# Redesigning a minibinder for an ArsR/SmtB family transcription factor

The target is an ArsR/SmtB family transcription factor from Actinomycetes, possibly just one domain of it.

Target sequence: MQLAAAADTFAMLASPARLHLMWRMSAGRCDVGQLAAHVGLSLPTTSQHLSKLRLAGVVSARREGRHSYYTVDDPHVLSLVEQIFEHIAP

Starting binder: SSLSDDEIKALVKKIVEQAVDIYGDNPTDDQIVVAVAALRSVAPSREDTLRLADGMRRLERDEKRDGNPKRARVARRMKRLLRRRAAAQ

Backbone model:
């Protein structure tokens, strides 16, 4: 159980794009356009990364008006991202 | 809850294999940080972090013996980082 969880977490974090998306979302909620601009990727590519993070349970999406906003809700995931970026330049 | 010695052995072996598979033979220091963070996500206590470091030490020895110097080097680097993280807690 813990073996699979660690391996799945590593696979998720090993993508530079997904790691930087989580960093941006940890600083506050963002819509997909803001996230795409942050990582320098197209909207469809950014949406694919966000879908993988949602399916893994790492981020949530919430609709407010015409926008969907993404957050990292799990305090354990927030702590992990903070630990990583204490020792890596964002 | 405490990880068994067998679980520690399996975890460190899997993460080193995965790091070499994803990043190649000589991951950057930042890539080692990410791999170690994934390990600590399932074993975050200082005690478990030190046990993971000891598991990496044993893996390094075993991989050298078995003719896998690249895996041994990655294990040594993760061992050193795990010890630094435990010391900071």

All structures and binding changes described here are computed predictions rather than experimental observations.

## Gln18→Leu + Tyr23→Ser

What happens when the binder's first helix trades glutamine for leucine and tyrosine for serine? It is predicted to bind far better, and becomes the working design.

Leu18 gives up glutamine's hydrogen bond to the backbone of target Ala7 but still lies against Ala7 and Phe10, a nonpolar patch that plausibly suits it. Ser23 loses tyrosine's contacts with target Phe10 and Ala14, while binder Gln31 gains a hydrogen bond to the Ala14 backbone, perhaps using the vacated space. Binder Ile22 and Val34 also reach target Ala11 and Leu19, respectively. Neither change can be credited alone.

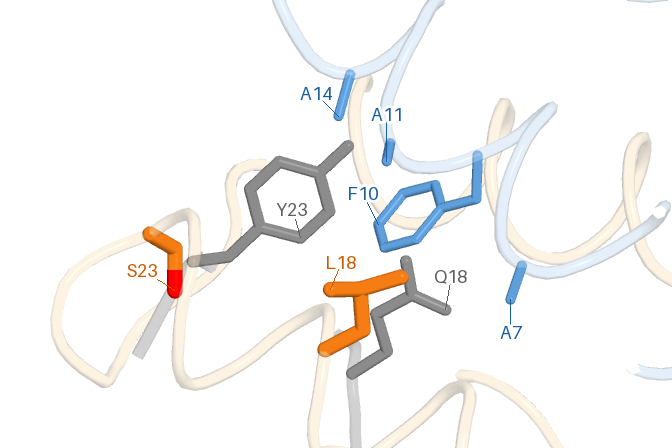
Gln18→Leu + Tyr23→Ser, with old side chains gray, new ones orange, and target Ala7, Phe10, Ala11 and Ala14 blue. These views use one predicted model apiece and draw its polar contacts as dashes; a bond that most other predictions lack is treated as absent in the text.

## Ala19→Gly + Arg85→Tyr

How do glycine in helix 1 and tyrosine in helix 4 compare? Predicted binding is greatly reduced, so the working design stands.

Without its methyl group, binder position 19 only grazes target Phe10, and glycine may also loosen the helix. Tyr85 still touches target His87 but lacks arginine's hydrogen bond to it. Either loss could matter.

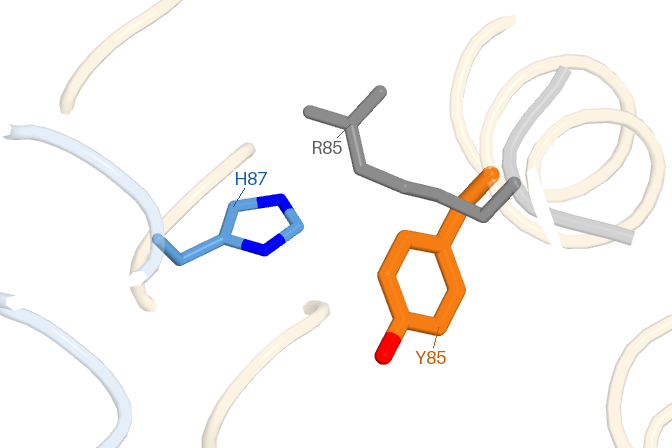
Arg85→Tyr beside target His87, with the old binder overlaid on the new pose.

## Asp30→Glu + Ala35→Leu

What if two side chains in helix 2 grow longer? The variant is expected to be a much weaker binder and is dropped.

In the working design, Asp30 rests on target Ile88 and Ala35 on target Phe10. The variant cannot be placed reliably, so its contacts are unknown, though leucine might crowd the ring where alanine fits.

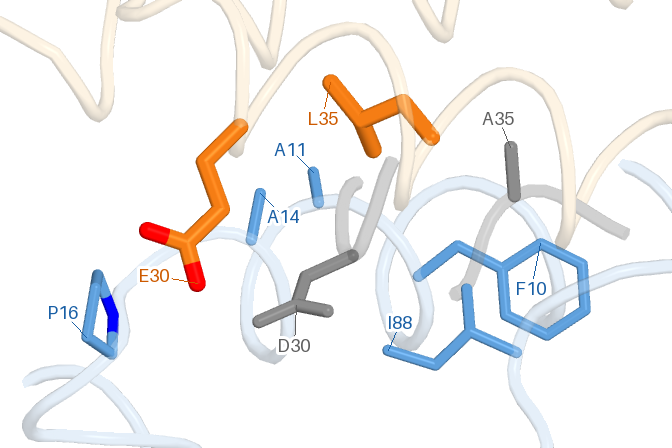
Asp30→Glu + Ala35→Leu near target Phe10, Ala14 and Ile88.

## Gln31→Phe + Val33→Pro

What do an aromatic ring and a proline do in helix 2? They are predicted to impair binding severely, and neither is kept.

Phenylalanine's side chain cannot reproduce Gln31's hydrogen bond to target Ala14. Proline tends to break helices, and here replaces a valine that meets target His87 and Ile88. With no dependable structure, both explanations are inferences.

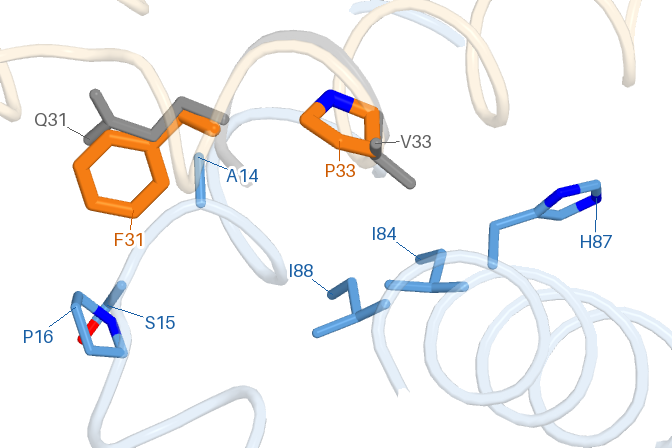
Gln31→Phe + Val33→Pro near target Ala14, Pro16, His87 and Ile88.

## Val33→Leu + Arg85→Gln

How does leucine at 33 fare alongside glutamine at 85? The pair is far inferior by the score and is set aside.

Both original residues touch target His87, so this step alters that contact from two helices at once. The new arrangement is uncertain, but the shorter glutamine may miss arginine's hydrogen bond.

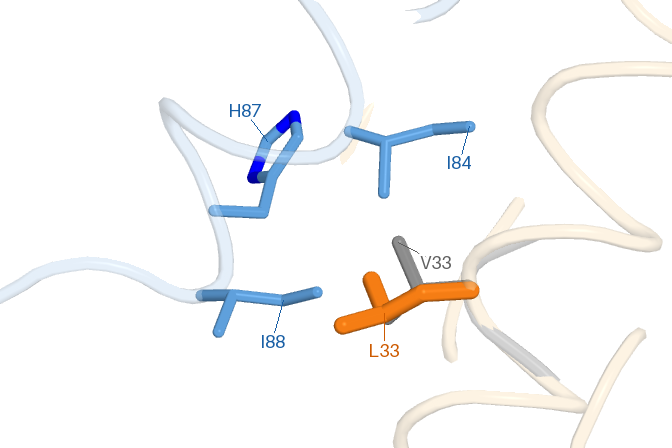
Val33→Leu beside target Ile84, His87 and Ile88.

## Leu18→Trp + Val42→Ile

What comes of adding hydrophobic bulk to helices 1 and 2? This version is predicted to bind far worse and is discarded.

Binder Leu18 covers target Ala7 and Phe10, while Val42 meets target Gln2 and Ala6. Larger groups might hold the surfaces apart, although the modelled complex is too uncertain to show it.

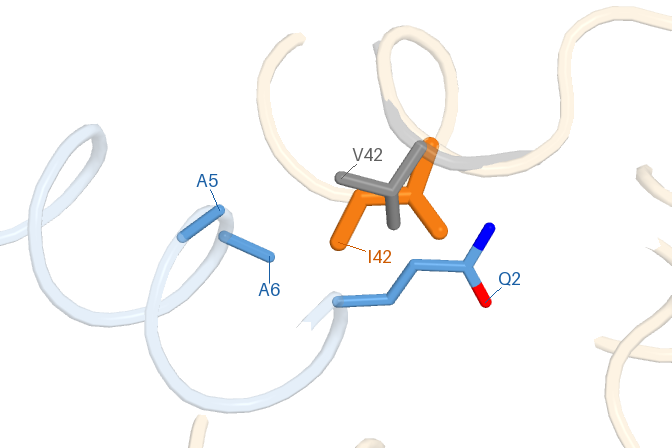
Val42→Ile near target Gln2, Ala5 and Ala6, with the variant overlaid on the earlier pose.

## Val34→Trp + Val42→Asn

Suppose two valines in helix 2 become tryptophan and asparagine: what follows? Predicted binding is sharply reduced, and both valines stay.

Binder Val34 nestles among target Phe10, Leu13, Leu19 and Ile84, a hydrophobic hollow probably too small for tryptophan. Asparagine puts a polar amide where valine meets target Gln2 and Ala6. Neither replacement can be located with confidence.

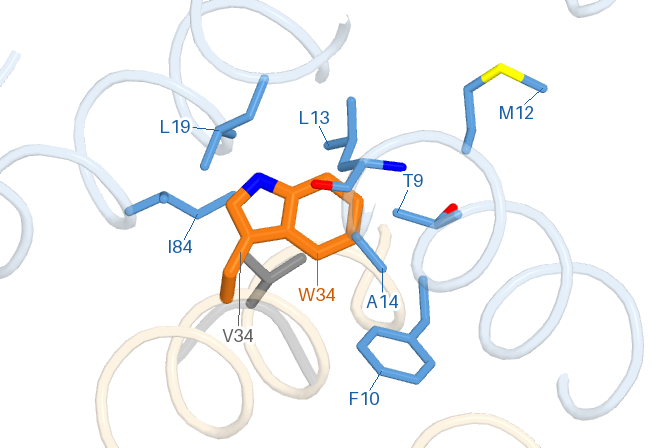
Val34→Trp among target Phe10, Leu13, Leu19 and Ile84, with the variant superimposed on the earlier pose.

## Lys14→Arg + Ala37→Val

What about a different positive residue in helix 1 and a larger nonpolar one in helix 2? Predicted binding is essentially unchanged, and the working design stays as it is.

Arg14 touches target Leu3 just as lysine does. Val37 keeps alanine's contact with target Ile84 and adds Leu80 and Gln83, while binder Val34 loses target Leu19. Extra contacts need not mean a better prediction.

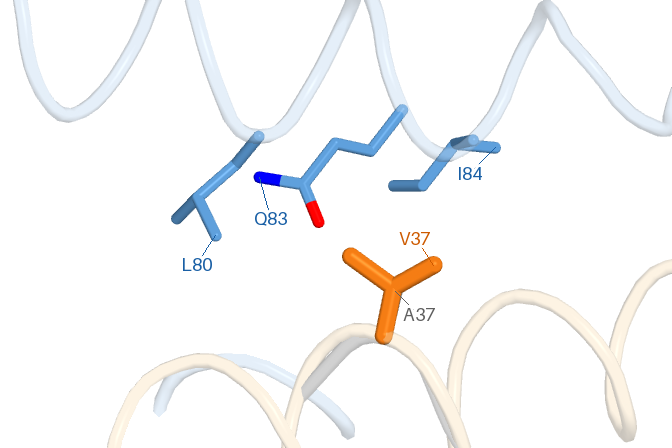
Ala37→Val beside target Leu80, Gln83 and Ile84.

## Ile15→Thr + Arg85→Leu

How does the binder respond when position 15 turns polar and position 85 nonpolar? It is expected to be a far weaker binder, so neither change survives.

Ile15, in helix 1, only brushes target Ala6, Ala7 and Phe10, but a hydroxyl may suit those nonpolar neighbours poorly. Leucine cannot supply arginine's hydrogen bond to target His87. The variant's own contacts remain unresolved.

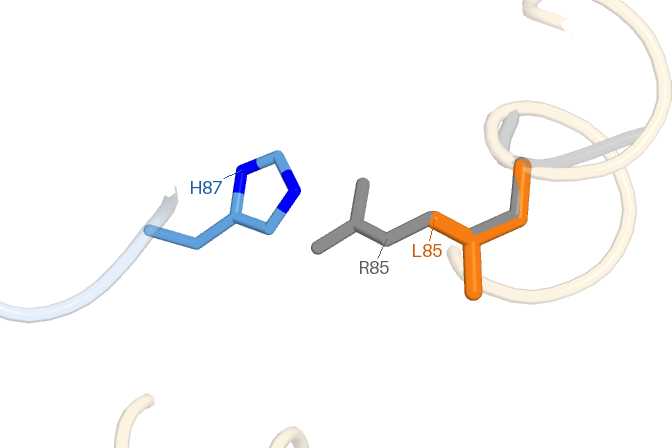
Arg85→Leu beside target His87, with the variant placed on the earlier pose.

## Gln31→Glu + Val33→Thr

What if two helix 2 residues keep their shapes but change chemistry? The result is much inferior by the score and is not retained.

No trustworthy structure emerges, but chemistry suggests two reasons. Charged glutamate cannot donate a hydrogen bond, as Gln31 may do to the backbone of target Ala14. Threonine makes the surface facing target His87 and Ile88 less hydrophobic.

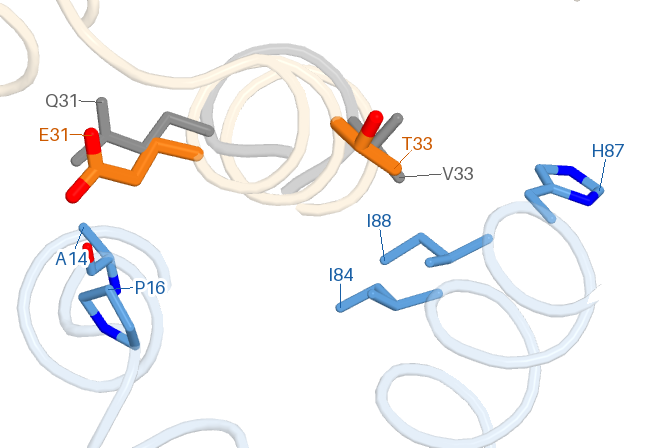
Gln31→Glu + Val33→Thr near target Ala14, His87 and Ile88.

## Asp30→Leu + Val34→Ile

Where does making helix 2 more hydrophobic at 30 and 34 lead? This step is predicted to impair binding greatly and is rejected.

Leucine looks a natural partner for target Ile88, which Asp30 touches, but isoleucine must fit an extra carbon beside target Phe10 and Leu13. The variant's placement is unreliable, so contacts cannot settle the cause.

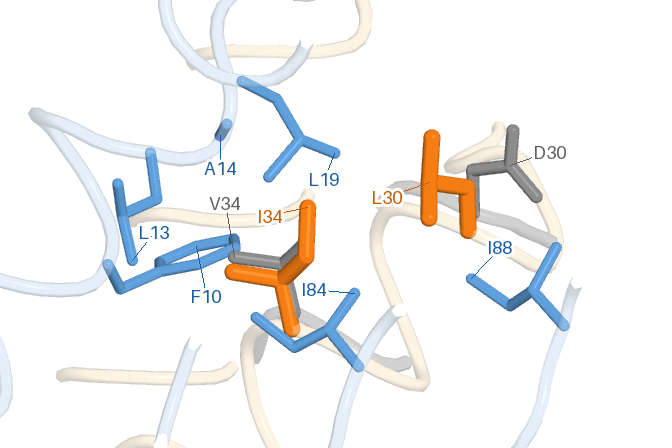
Asp30→Leu + Val34→Ile near target Phe10, Leu13, Leu19, Ile84 and Ile88.

## Ala10→Arg + Val34→Leu

How does arginine in helix 1 combine with leucine at 34? The design is predicted to bind much worse, and both changes are dropped.

Binder Ala10 scarcely reaches target Leu3, whereas Val34 is surrounded by nonpolar target residues. A misfitting leucine is therefore plausible, but there is no firm structure, and arginine may contribute.

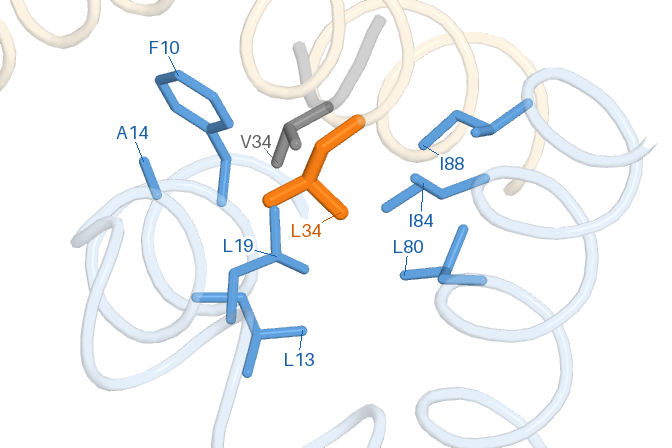
Val34→Leu among target Phe10, Leu13, Leu19 and Ile84.

## Leu11→Ala + Val33→Ile

What results from trimming a side chain in helix 1 and extending one in helix 2? Predicted binding is improved, and this becomes the working design.

Both positions keep their partners: binder Ala11 touches target Leu3, and Ile33 touches target His87 and Ile88. Elsewhere, binder Lys14 regains target Ala7, and binder Ala38 and Leu39 pick up target Ala6 as Val42 loses it. The smaller alanine may let the helices settle differently, while isoleucine adds nonpolar surface and retains valine's branching near the backbone. Their contributions cannot be separated.

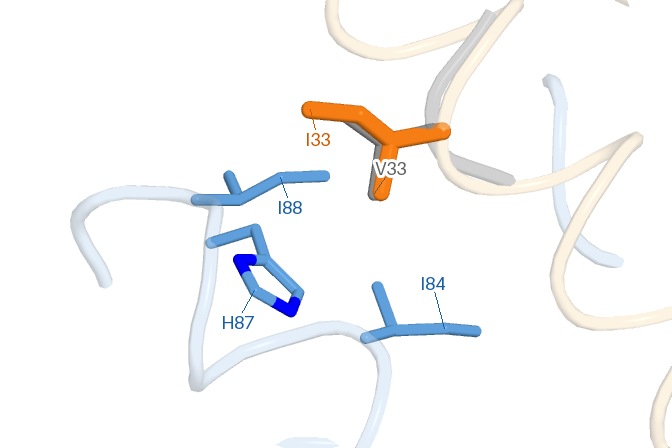
Val33→Ile beside target Ile84, His87 and Ile88.

## Val34→Ile + Ala37→Val

What happens when neighbouring turns of helix 2 each gain a little bulk? The variant is predicted to bind worse and is not adopted.

Ile34 exchanges target Leu19 for Ile88, Val37 touches only target Ile84, and binder Leu39 loses target Ala6. Since Ala37→Val appears earlier in a neutral pair, suspicion leans toward Ile34. That pair also loses the Leu19 contact, however, so this loss alone is an unlikely explanation.

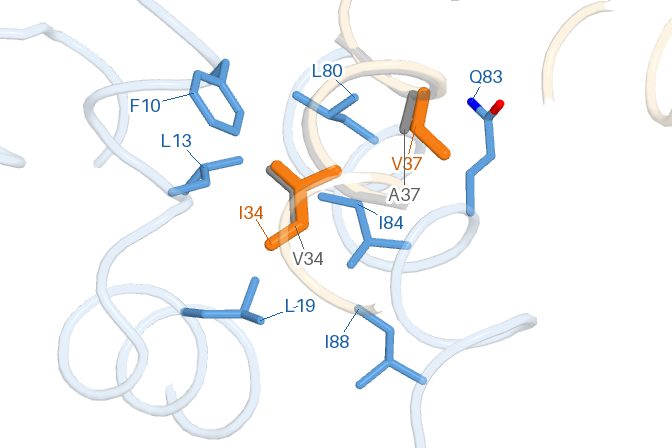
Val34→Ile + Ala37→Val near target Phe10, Leu19, Ile84 and Ile88.

## Ile33→Phe + Arg85→Ala

How do a ring at 33 and a methyl group at 85 perform? They are far inferior by the score, leaving the working design in place.

Phe33 keeps target His87 but trades Ile88 for Ile84. Ala85 makes no lasting contact, which removes the His87 hydrogen bond, and binder Val34 loses target Leu19. A new salt bridge between binder Lys14 and target Asp8 apparently cannot compensate.

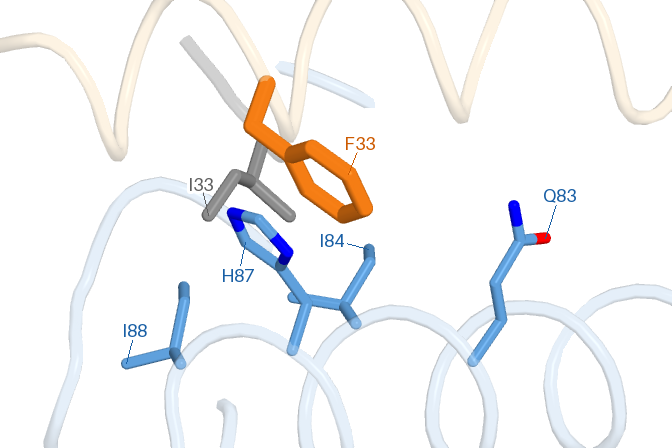
Ile33→Phe beside target Gln83, Ile84, His87 and Ile88.

## Ile15→Leu + Leu52→Trp

What is the effect of leucine in helix 1 with tryptophan in helix 3? Predicted binding is greatly reduced, and neither is carried forward.

Ile15 now rests against target Ala7 and Phe10, whereas leucine keeps only Phe10. Trp52 touches target Leu3, like its predecessor. Target Ala6 passes from binder Leu39 to Val42, and binder Val34 loses target Leu19. These modest shifts do not clearly explain so large a drop.

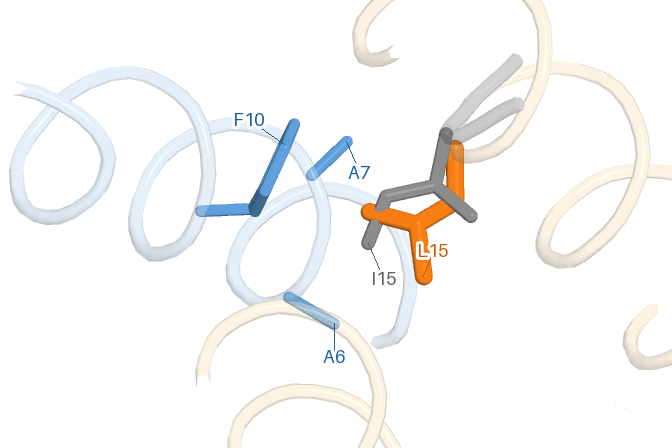
Ile15→Leu beside target Ala6, Ala7 and Phe10.

## Val34→Met + Leu39→Ile

What do a flexible methionine and an isoleucine bring to helix 2? The variant is expected to be a much weaker binder and is set aside.

Methionine may overfill Val34's hollow beside target Phe10 and Leu13, and isoleucine may disturb Leu39's contact with target Ala6. The complex is too poorly defined to check either idea.

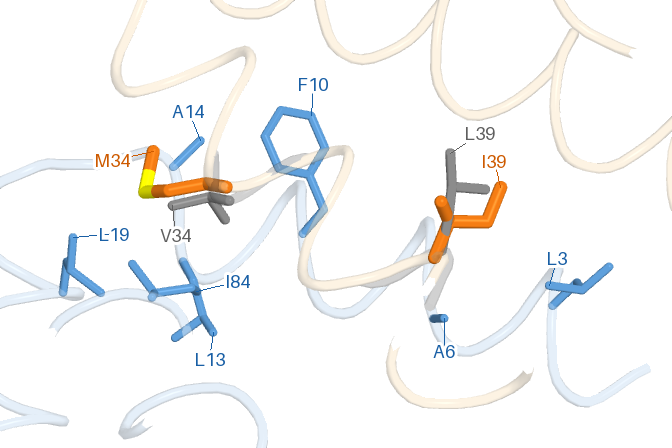
Val34→Met + Leu39→Ile near target Ala6, Phe10, Leu13, Leu19 and Ile84.

## The resulting design and what the predictions favor

The best design carries Gln18→Leu + Tyr23→Ser + Leu11→Ala + Val33→Ile and is predicted to bind far better than the starting binder, with a confidently modelled interface.

Final sequence: SSLSDDEIKAAVKKIVELAVDISGDNPTDDQIIVAVAALRSVAPSREDTLRLADGMRRLERDEKRDGNPKRARVARRMKRLLRRRAAAQ

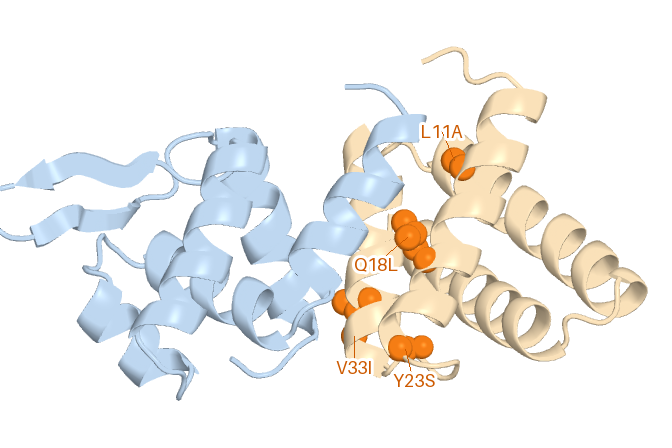
The whole final complex, with the target pale blue, the binder pale orange, and side chains that differ from the start as orange spheres.

The predictions favor a closely fitted nonpolar face around target Phe10, built from binder Ile15, Leu18, Ile22 and Val34, with small alanines at 19, 35 and 38. Val34 also reaches target Leu13, Leu19 and Ile84, and every variant that enlarges it is predicted to bind worse. Small residues at binder positions 11 and 23 accompany the predicted gains.

Against target His87 and Ile88, the favored residue at binder position 33 is nonpolar and branched near the backbone: isoleucine or valine. Two polar residues also appear worth keeping, binder Gln31 for its hydrogen bond to the backbone of target Ala14 and binder Arg85 for its hydrogen bond to target His87.

Because the changes come in pairs, each single-position preference is an inference. Taken together, the predictions argue against removing those two hydrogen bonds, putting glycine or proline in the contact helices, or adding large aromatic side chains where compact aliphatic ones already fit.